The target is the transcriptional coactivator p15 (PC4) C-terminal domain-containing protein from Protostomia.

Target sequence: MMFELGKMRFVCVRSFKGKTFIDIREYYNDKGSGQMKPGKKGISLSIDQYEQFKCILDSIDKKINTV

Starting antibody Fv, numbered sequentially along each chain: VH: DVQLVESGGGLVQPGGSRKLSCAASGFTSITSTEHWVRQAPEKGLEWVAYIFVGDGDNYYADTVKGRFTISRDNPKNTLFLQMTSLRSEDTAMYYCARVDFALFQLQAILDVWGAGTTVTVSS VL: DIQLTQSPASLAVSLGQRVTISCRASESLSDEDVDLLQWYQQKPGQPPKLLIYAASNLESGVPARFSGSGSGTDFSLNIHPVEEDDIAMYFCQQSRKLPWTFGGGTKLEIK

Structure prediction before any mutation:
């Protein structure tokens, strides 16, 4: 499941070794294959980290308004 | 829904030039590639070139490199194939086709094809 | 370049029978456990129409009597039961490596 964030960035929810991760990453079009491939710029969040991120969204929104 | 409509085909002499157009109706994602694929009479399908809509980066089959130029007018949502130095082996039905990576979980799938336009290279 | 060899080149079957079309690649089409092979149907005077993507995924709106299987270098398209609407050419196509290549096609006719 891939969700667009714009500028070639996507959120991917995937399983690895039985655990679920939320990957937020830049993608590129690979000229060898013509496929979209994950770039080096990104972060993978565990479920626990994603839950913590949701908990701080209001604080982030307030900071956006003061910068 | 997206529809692709090619135009610009016809008869041309060897060594001649021709510019094909492909008008897309509907939304075109910047996370997509647009392709030219050709089918010669009594032969299979041959991939020719693609352009990445987002940044204009492109790639060509060796059989057309240096002779064909793929381009796109993003405001008009129109794909082009400028063909030069045409040869008899370039005679084919030319299709435009689309990959929308978001629709197929970033897999490159040619899911929408135009009806094609015929180029005939003959003396 | 990756060569795709389809067999048979043509066949004729009775309505309701099973058809299996083979596609063999000159090298593996697997990338990160995804097999990058598609199947298309092409009727006379029409462009190719996507049937199956990534070896076994049925495209939306395609009847369930179509299915794809295989992995690595060996793939099959299965049609069961065959209906009159299935008279067409069938092509496999790989998207593992540029230039993307197509199989030579299989012509399906009804007896």
């Amino acid at each position: 499941m891939m969700f667009e964030l714009g500028k070639m960035r996507f959120v991917c929810v995937r399983s690895f070794k039985g655990k679920t991760f939320i990957d937020i990453r830049e993608y590129y079009n690979d000229k060898g294959s013509g496929q979209m491939k994950p770039g080096k710029k990104g972060i993978s969040l565990s479920i626990d980290q994603y839950e913590q991120f949701k908990c701080i969204l209001d604080s982030i929104d307030k900071k956006i308004n003061t910068v | 829904d997206v529809q692709l409509v090619e135009s610009g085909g016809g008869l041309v002499q060897p060594g001649g030039s021709r510019k094909l157009s492909c008008a897309a109706s509907g939304f075109t994602s910047i996370t997509s590639t647009e392709h030219w694929v050709r089918q010669a009479p009594e032969k299979g399908l041959e991939w020719v070139a693609y352009i990445f809509v987002g940044d204009g980066d492109n790639y060509y089959a060796d059989t057309v490199k240096g002779r064909f130029t793929i381009s796109r007018d993003n405001p008009k949502n129109t794909l082009f194939l400028q063909m030069t130095s045409l040869r008899s082996e370039d005679t084919a039905m030319y299709y435009c086709a689309r990959v929308d990576f978001a629709l197929f979980q970033l897999q490159a799938i040619l899911d929408v094809w135009g009806a094609g336009t015929t180029v005939t290279v003959s003396s | 370049d990756i060569q795709l060899t389809q067999s048979p080149a043509s066949l004729a079957v009775s309505l309701g029978q099973r058809v299996t079309i083979s596609c063999r690649a000159s090298e593996s089409l697997s990338d990160e456990d995804v097999d990058l092979l598609q199947w298309y149907q092409q009727k006379p005077g029409q462009p190719p129409k996507l049937l199956i993507y990534a070896a076994s995924n049925l495209e939306s709106g395609v009847p369930a009597r179509f299915s794809g299987s295989g992995s690595g270098t060996d793939f099959s398209l299965n049609i069961h039961p065959v209906e009159e609407d299935d008279i067409a050419m069938y092509f496999c196509q790989q998207s593992r490596k540029l230039p993307w290549t197509f199989g030579g096609g299989t012509k399906l006719e009804i007896k």

All structures and binding effects here are computed, not measured.

## Step 1: four loop positions

Applied to the starting design, heavy-chain G54I/F104Y/L106G with light-chain L98F is predicted to favor binding strongly. Heavy-chain G106 gives up leucine's contacts with target M2, F10 and Y27 and pairs backbones with target M36, perhaps because the loop can settle closer. Heavy-chain A102 gains a similar hydrogen bond to target M2.

Heavy-chain I54 reaches target M8, while heavy-chain Y104 makes no lasting contact. Light-chain F98 keeps the backbone bond to target G32. No single mutation can be credited, and all four carry forward as the current lead.

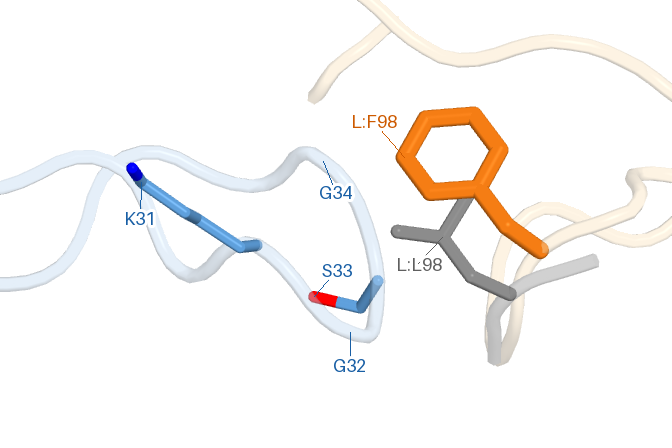
Light-chain L98F, with the old side chain in gray, the new one in orange and target K31 to G34 in blue. These views use one predicted model apiece and draw its polar contacts as dashes; only those that persist from model to model count as bonds in the text.

## Step 2: CDR-H1, H3 and L1

Binding-wise, the variant with heavy-chain S29K/A102G/G106S and light-chain L36I is predicted to be impaired. In the heavy chain, K29 loses serine's hydrogen bond to target E4, and G102 loses alanine's packing against target E4 and F10. Heavy-chain S106 touches target M2 and Y27, but bonds to the M36 backbone through its side chain instead of its main chain. Light-chain I36 still meets target Q35. The lead stands.

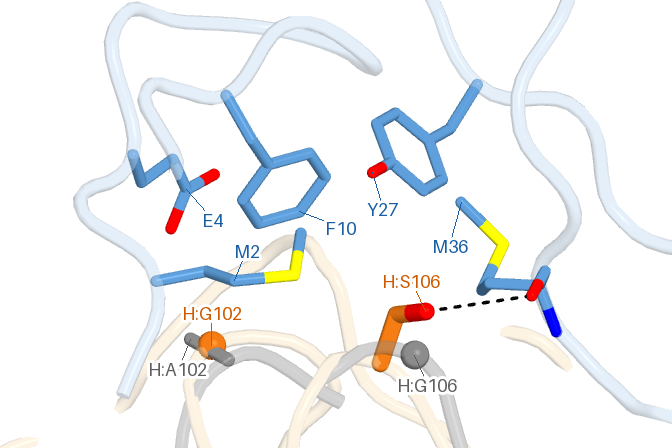
Heavy-chain A102G/G106S beside target M2, E4, F10, Y27 and M36.

## Step 3: CDR-H1, H2 and L3

Between the current lead and the variant with heavy-chain S29T/F52D and light-chain R96Y, the better predicted binder is the lead, by far. The variant cannot be placed reliably on the target. In the lead, heavy-chain S29 bonds to target E4, heavy-chain F52 rests against target M8 and N29, and light-chain R96 is peripheral. Replacing an aromatic ring with a charge beside methionine is one plausible cost.

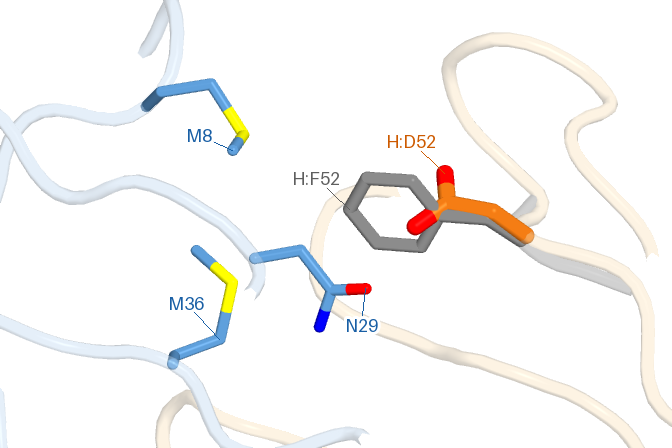
Heavy-chain F52D, overlaid on the lead's pose, near target M8, N29 and M36.

## Step 4: heavy-chain position 50

Applied to the current lead, heavy-chain Y50L is predicted to disfavor binding. The tyrosine only grazes target N29, and leucine makes no stable contact. Heavy-chain F52 loses target M8 and light-chain F98 loses its backbone bond to target G32, although heavy-chain D55 gains a salt bridge to target K31. The tyrosine may help position its neighbors, and it stays.

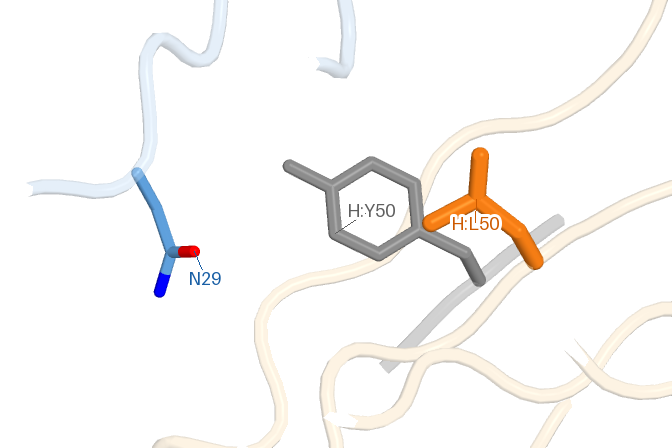
Heavy-chain Y50L next to target N29.

## Step 5: heavy-chain position 52

Binding-wise, the heavy-chain F52K variant is modelled as impaired. Lysine loses the ring's packing against target M8 and N29 and merely brushes N29. Together with step 3, this suggests that the patch prefers a nonpolar surface to a charge of either sign. Phenylalanine is retained.

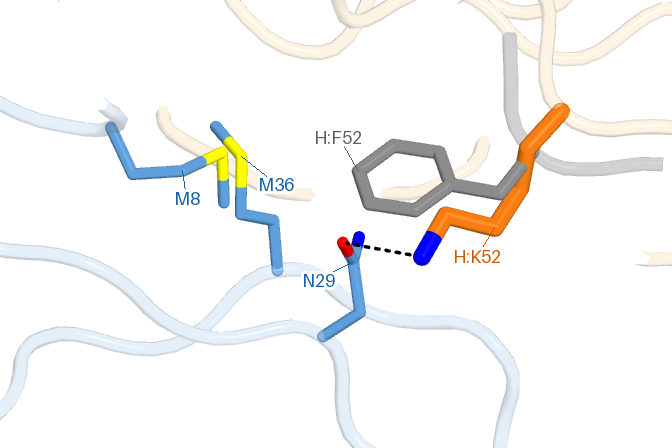
Heavy-chain F52K with target M8, N29 and M36.

## Step 6: CDR-H3, L1 and L3

Of the current lead and the variant with heavy-chain F101I/G106S and light-chain L36I/K97Y, the lead is expected to bind far better. No dependable complex emerges, so the new contacts are unknown. Heavy-chain F101 ordinarily covers target Q35 and M36, whereas light-chain K97 only skims target G32 and S33. The other two mutations also appear in the milder loss of step 2, which makes removal of the ring a suspect, though an unproven one.

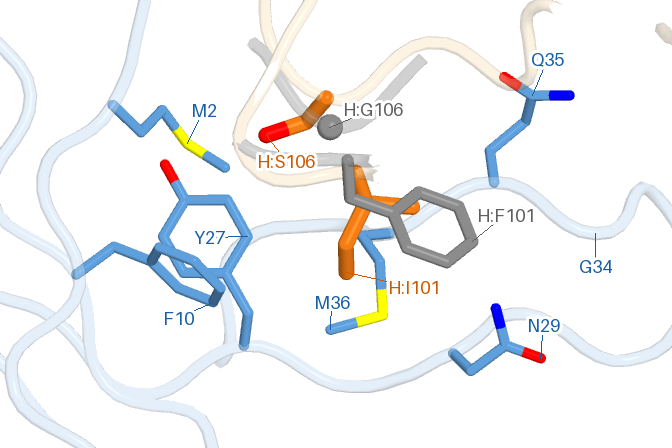
Heavy-chain F101I/G106S, superimposed on the lead's pose, with target residues including M2, Q35 and M36.

## Step 7: CDR-H3 and L3

Applied to the current lead, heavy-chain Q107L with light-chain S95N/W100Y is computed to favor binding. Light-chain Y100 preserves tryptophan's hydrogen bond to the target S33 backbone and adds packing there, so the smaller ring may fit this loop better. Light-chain N95 keeps its backbone bond to target Q35, which heavy-chain L107 still hardly reaches. Elsewhere, the backbones of heavy-chain I30 and T31 gain bonds to target E4. The three mutations join the lead together, their separate effects unresolved.

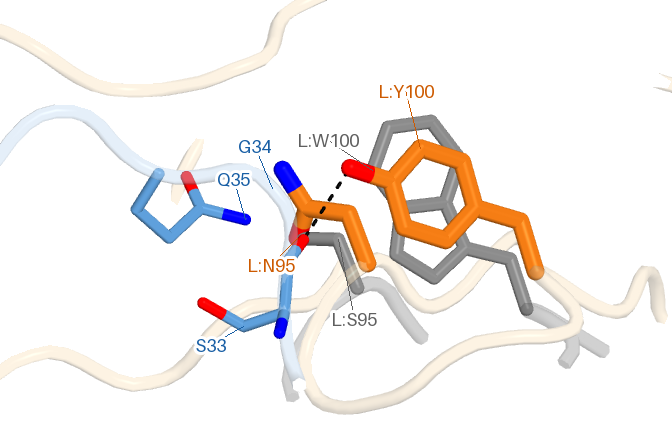
Light-chain S95N/W100Y alongside target S33, G34 and Q35.

## Step 8: two mutations per chain

Predicted binding for the variant with heavy-chain F101L/G106I and light-chain D31E/R96Q is severely impaired. Heavy-chain L101 holds target M36 but lets go of Q35. Heavy-chain I106 lies against target M2, Y27 and M36 without glycine's backbone bond. The binder shifts, and heavy-chain I30 and T31 lose their bonds to target E4. Light-chain E31 keeps the salt bridge to target K37, and light-chain Q96 remains marginal. The added hydrophobic contact apparently does not offset the losses, and the lead is kept.

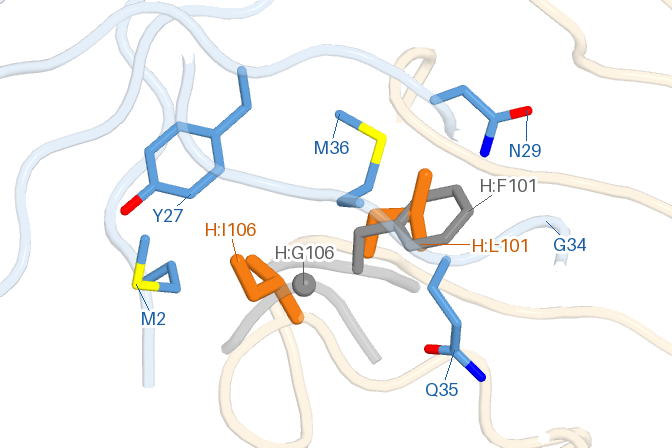
Heavy-chain F101L/G106I among target residues including M2, Y27, Q35 and M36.

## Step 9: CDR-H3 and L1

Between the current lead and the variant with heavy-chain G106P and light-chain D31N/E32D, the prediction heavily favors the lead. The variant has no trustworthy binding geometry. Proline restricts the backbone and lacks an amide hydrogen, which could disrupt pairing with target M36. Light-chain D31 and E32 both form salt bridges to target K37 in the lead, so neutralizing one and shortening the other may add to the cost.

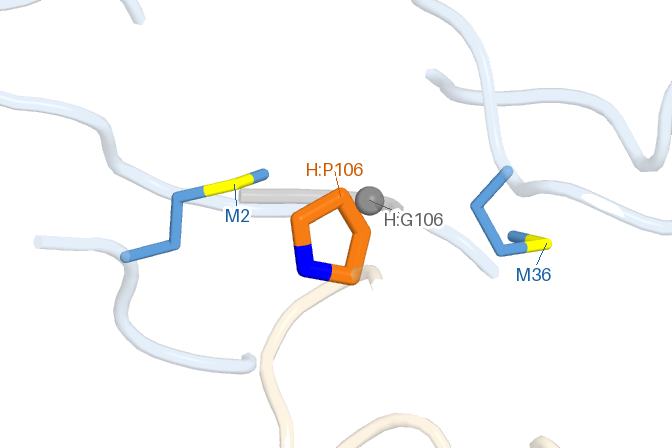
Heavy-chain G106P near target M2 and M36.

## Step 10: within CDR-H3

Applied to the current lead, heavy-chain F101N/Q105R/G106Y is predicted to disfavor binding strongly. Its placement is too uncertain to assign contacts. The mutations remove the ring covering target Q35 and M36, put a charge where glutamine meets target M1 and M2, and add bulk where glycine pairs with M36. Any of these could be responsible, and none is adopted.

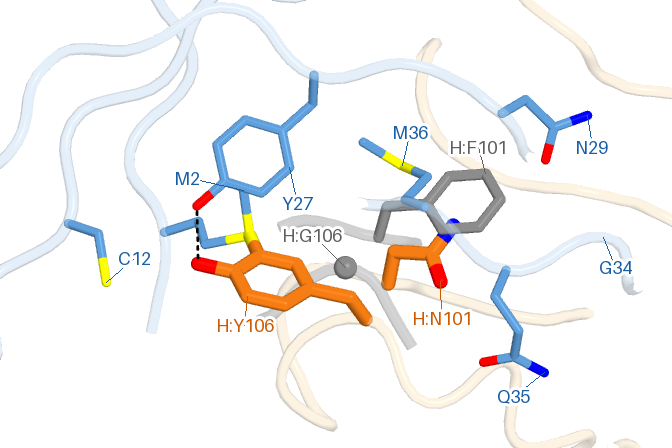
Heavy-chain F101N/G106Y with target residues including M2, Y27, Q35 and M36.

## Step 11: CDR-H1 and H3

Binding-wise, the heavy-chain I30V/Q105F/A108I variant is modelled as greatly impaired. Heavy-chain F105 keeps target M1 but loses M2, while heavy-chain I108 retains the backbone bond to target Q35 and adds packing. Heavy-chain V30 scarcely reaches target E4, and the hydrogen bonds from heavy-chain positions 29 to 31 to that glutamate all disappear. Losing this polar anchor may explain the result. The lead is unchanged.

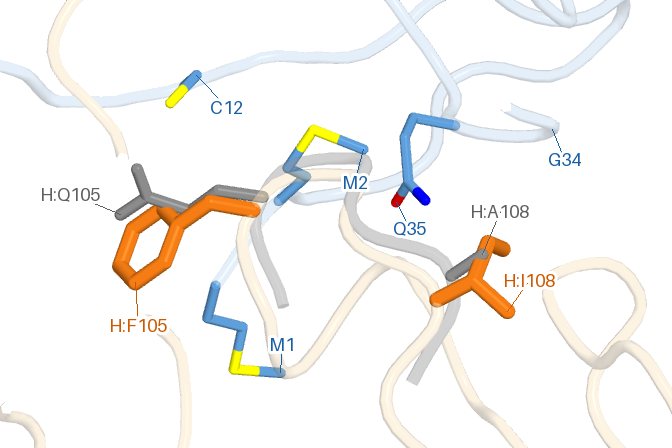
Heavy-chain Q105F/A108I beside target M1, M2, C12, G34 and Q35.

## Step 12: heavy-chain position 31

Of the current lead and the heavy-chain T31N variant, the better predicted binder is the variant. Like threonine, asparagine bonds to target E4 and sits against F10, but it also bonds to the target backbone at G6 and M8. Its longer amide side chain, able to donate and accept hydrogen bonds, seems to outweigh the loss of backbone bonds from heavy-chain positions 30 and 31 to target E4. The mutation enters the lead.

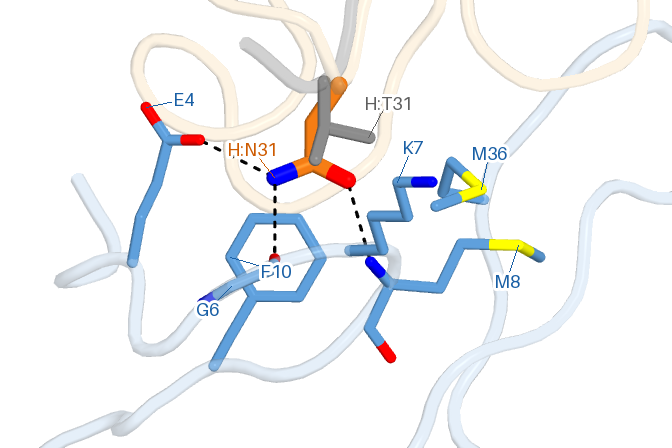
Heavy-chain T31N with target E4, G6, K7, M8, F10 and M36.

## Step 13: three loop positions

Applied to the current lead, heavy-chain A102L with light-chain L36D/Y100L is expected to disfavor binding sharply. Heavy-chain L102 keeps alanine's contacts and adds packing against target M2. Light-chain D36 trades packing against target Q35 for a hydrogen bond, and light-chain L100, with no side-chain donor, loses target S33. Heavy-chain S29 and N31 also lose their bonds to target E4 and G6, respectively. The lost polar contacts may dominate, and the variant is set aside.

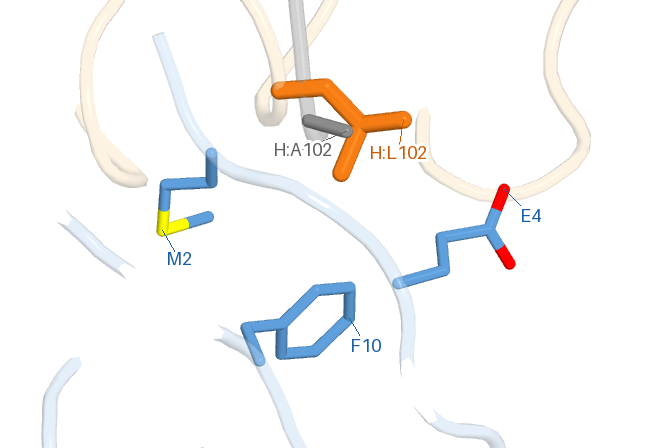
Heavy-chain A102L next to target M2, E4 and F10.

## Step 14: both CDR3 loops

Computed binding for the variant with heavy-chain A102P/G106H and light-chain F98Y/Y100S is heavily impaired. No convincing pose is found. In the lead, these positions hydrogen-bond to the target backbone at M2, M36, G32 and S33, respectively. Proline removes a backbone donor, histidine adds bulk and serine has far less reach than tyrosine, so several bonds could fail together. Nothing carries forward.

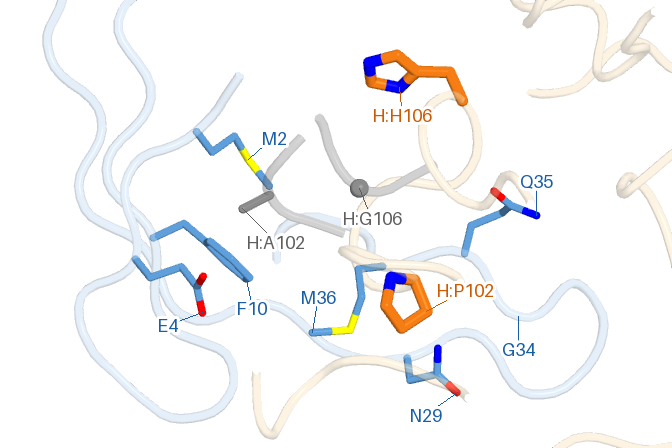
Heavy-chain A102P/G106H, overlaid on the lead's pose, with target residues including M2, E4, F10 and M36.

## Step 15: adjacent CDR-H3 positions and L3

Between the current lead and the variant with heavy-chain G106Y/L107H/A108L and light-chain F98N, the lead is predicted to bind much better. The variant's position on the target is unresolved. Larger residues replace heavy-chain G106 and A108, whose backbones bond to target M36 and Q35, and may crowd that strand. The light chain also loses the ring lying along target G32 to G34.

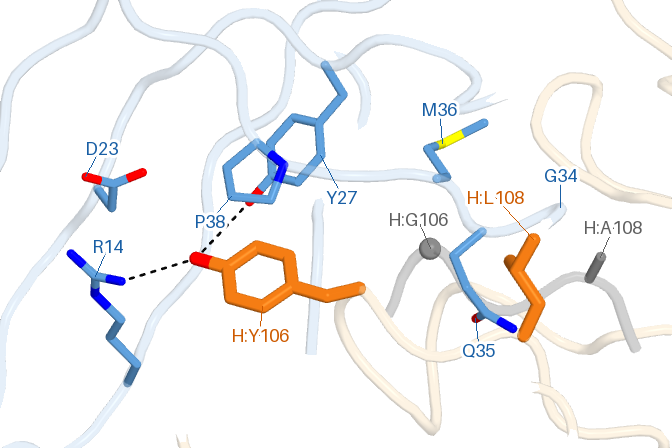
Heavy-chain G106Y/A108L, superimposed on the lead's pose, near target residues including Y27, Q35, M36 and P38.

## The final design

The best design is the lead from step 12, carrying heavy-chain T31N/G54I/F104Y/L106G/Q107L and light-chain S95N/L98F/W100Y. It is predicted to bind far better than the start, with a confidently modelled interface.

Final sequence: VH: DVQLVESGGGLVQPGGSRKLSCAASGFTSINSTEHWVRQAPEKGLEWVAYIFVIDGDNYYADTVKGRFTISRDNPKNTLFLQMTSLRSEDTAMYYCARVDFALYQGLAILDVWGAGTTVTVSS VL: DIQLTQSPASLAVSLGQRVTISCRASESLSDEDVDLLQWYQQKPGQPPKLLIYAASNLESGVPARFSGSGSGTDFSLNIHPVEEDDIAMYFCQQNRKFPYTFGGGTKLEIK

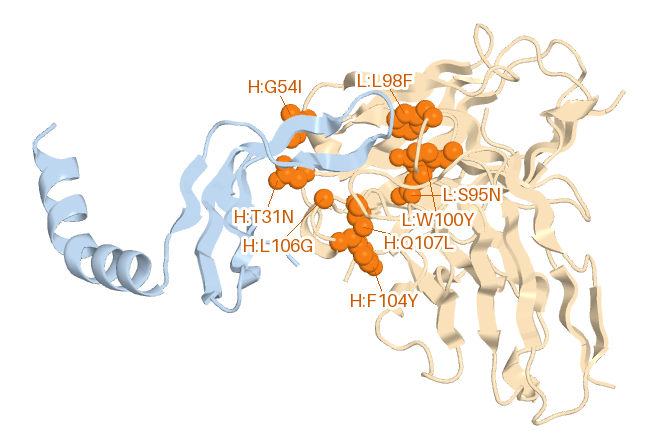
The final complex, with the target in pale blue, the binder in pale orange and side chains that differ from the start as orange spheres.

## What the target wants

The predictions favor a CDR-H3 that binds through its backbone, with small residues at heavy-chain A102, G106 and A108 meeting target M2, M36 and Q35. They also favor aromatic rings at heavy-chain F52 and F101, over target M8, N29, Q35 and M36. At heavy-chain position 31, asparagine is preferred to threonine, joining heavy-chain S29 at target E4 while reaching the target's G6 and M8 backbone.

On the light chain, the favored arrangement has aromatic F98 and hydrogen-bonding Y100 along target G32 to G34, and acidic D31 opposite target K37.

The predictions argue against a charge at heavy-chain position 52 and leucine at heavy-chain position 50. They also discourage bulk or proline at the small CDR-H3 positions, and removing the rings at heavy-chain 101 or light-chain 100, although that evidence comes only from combined mutations.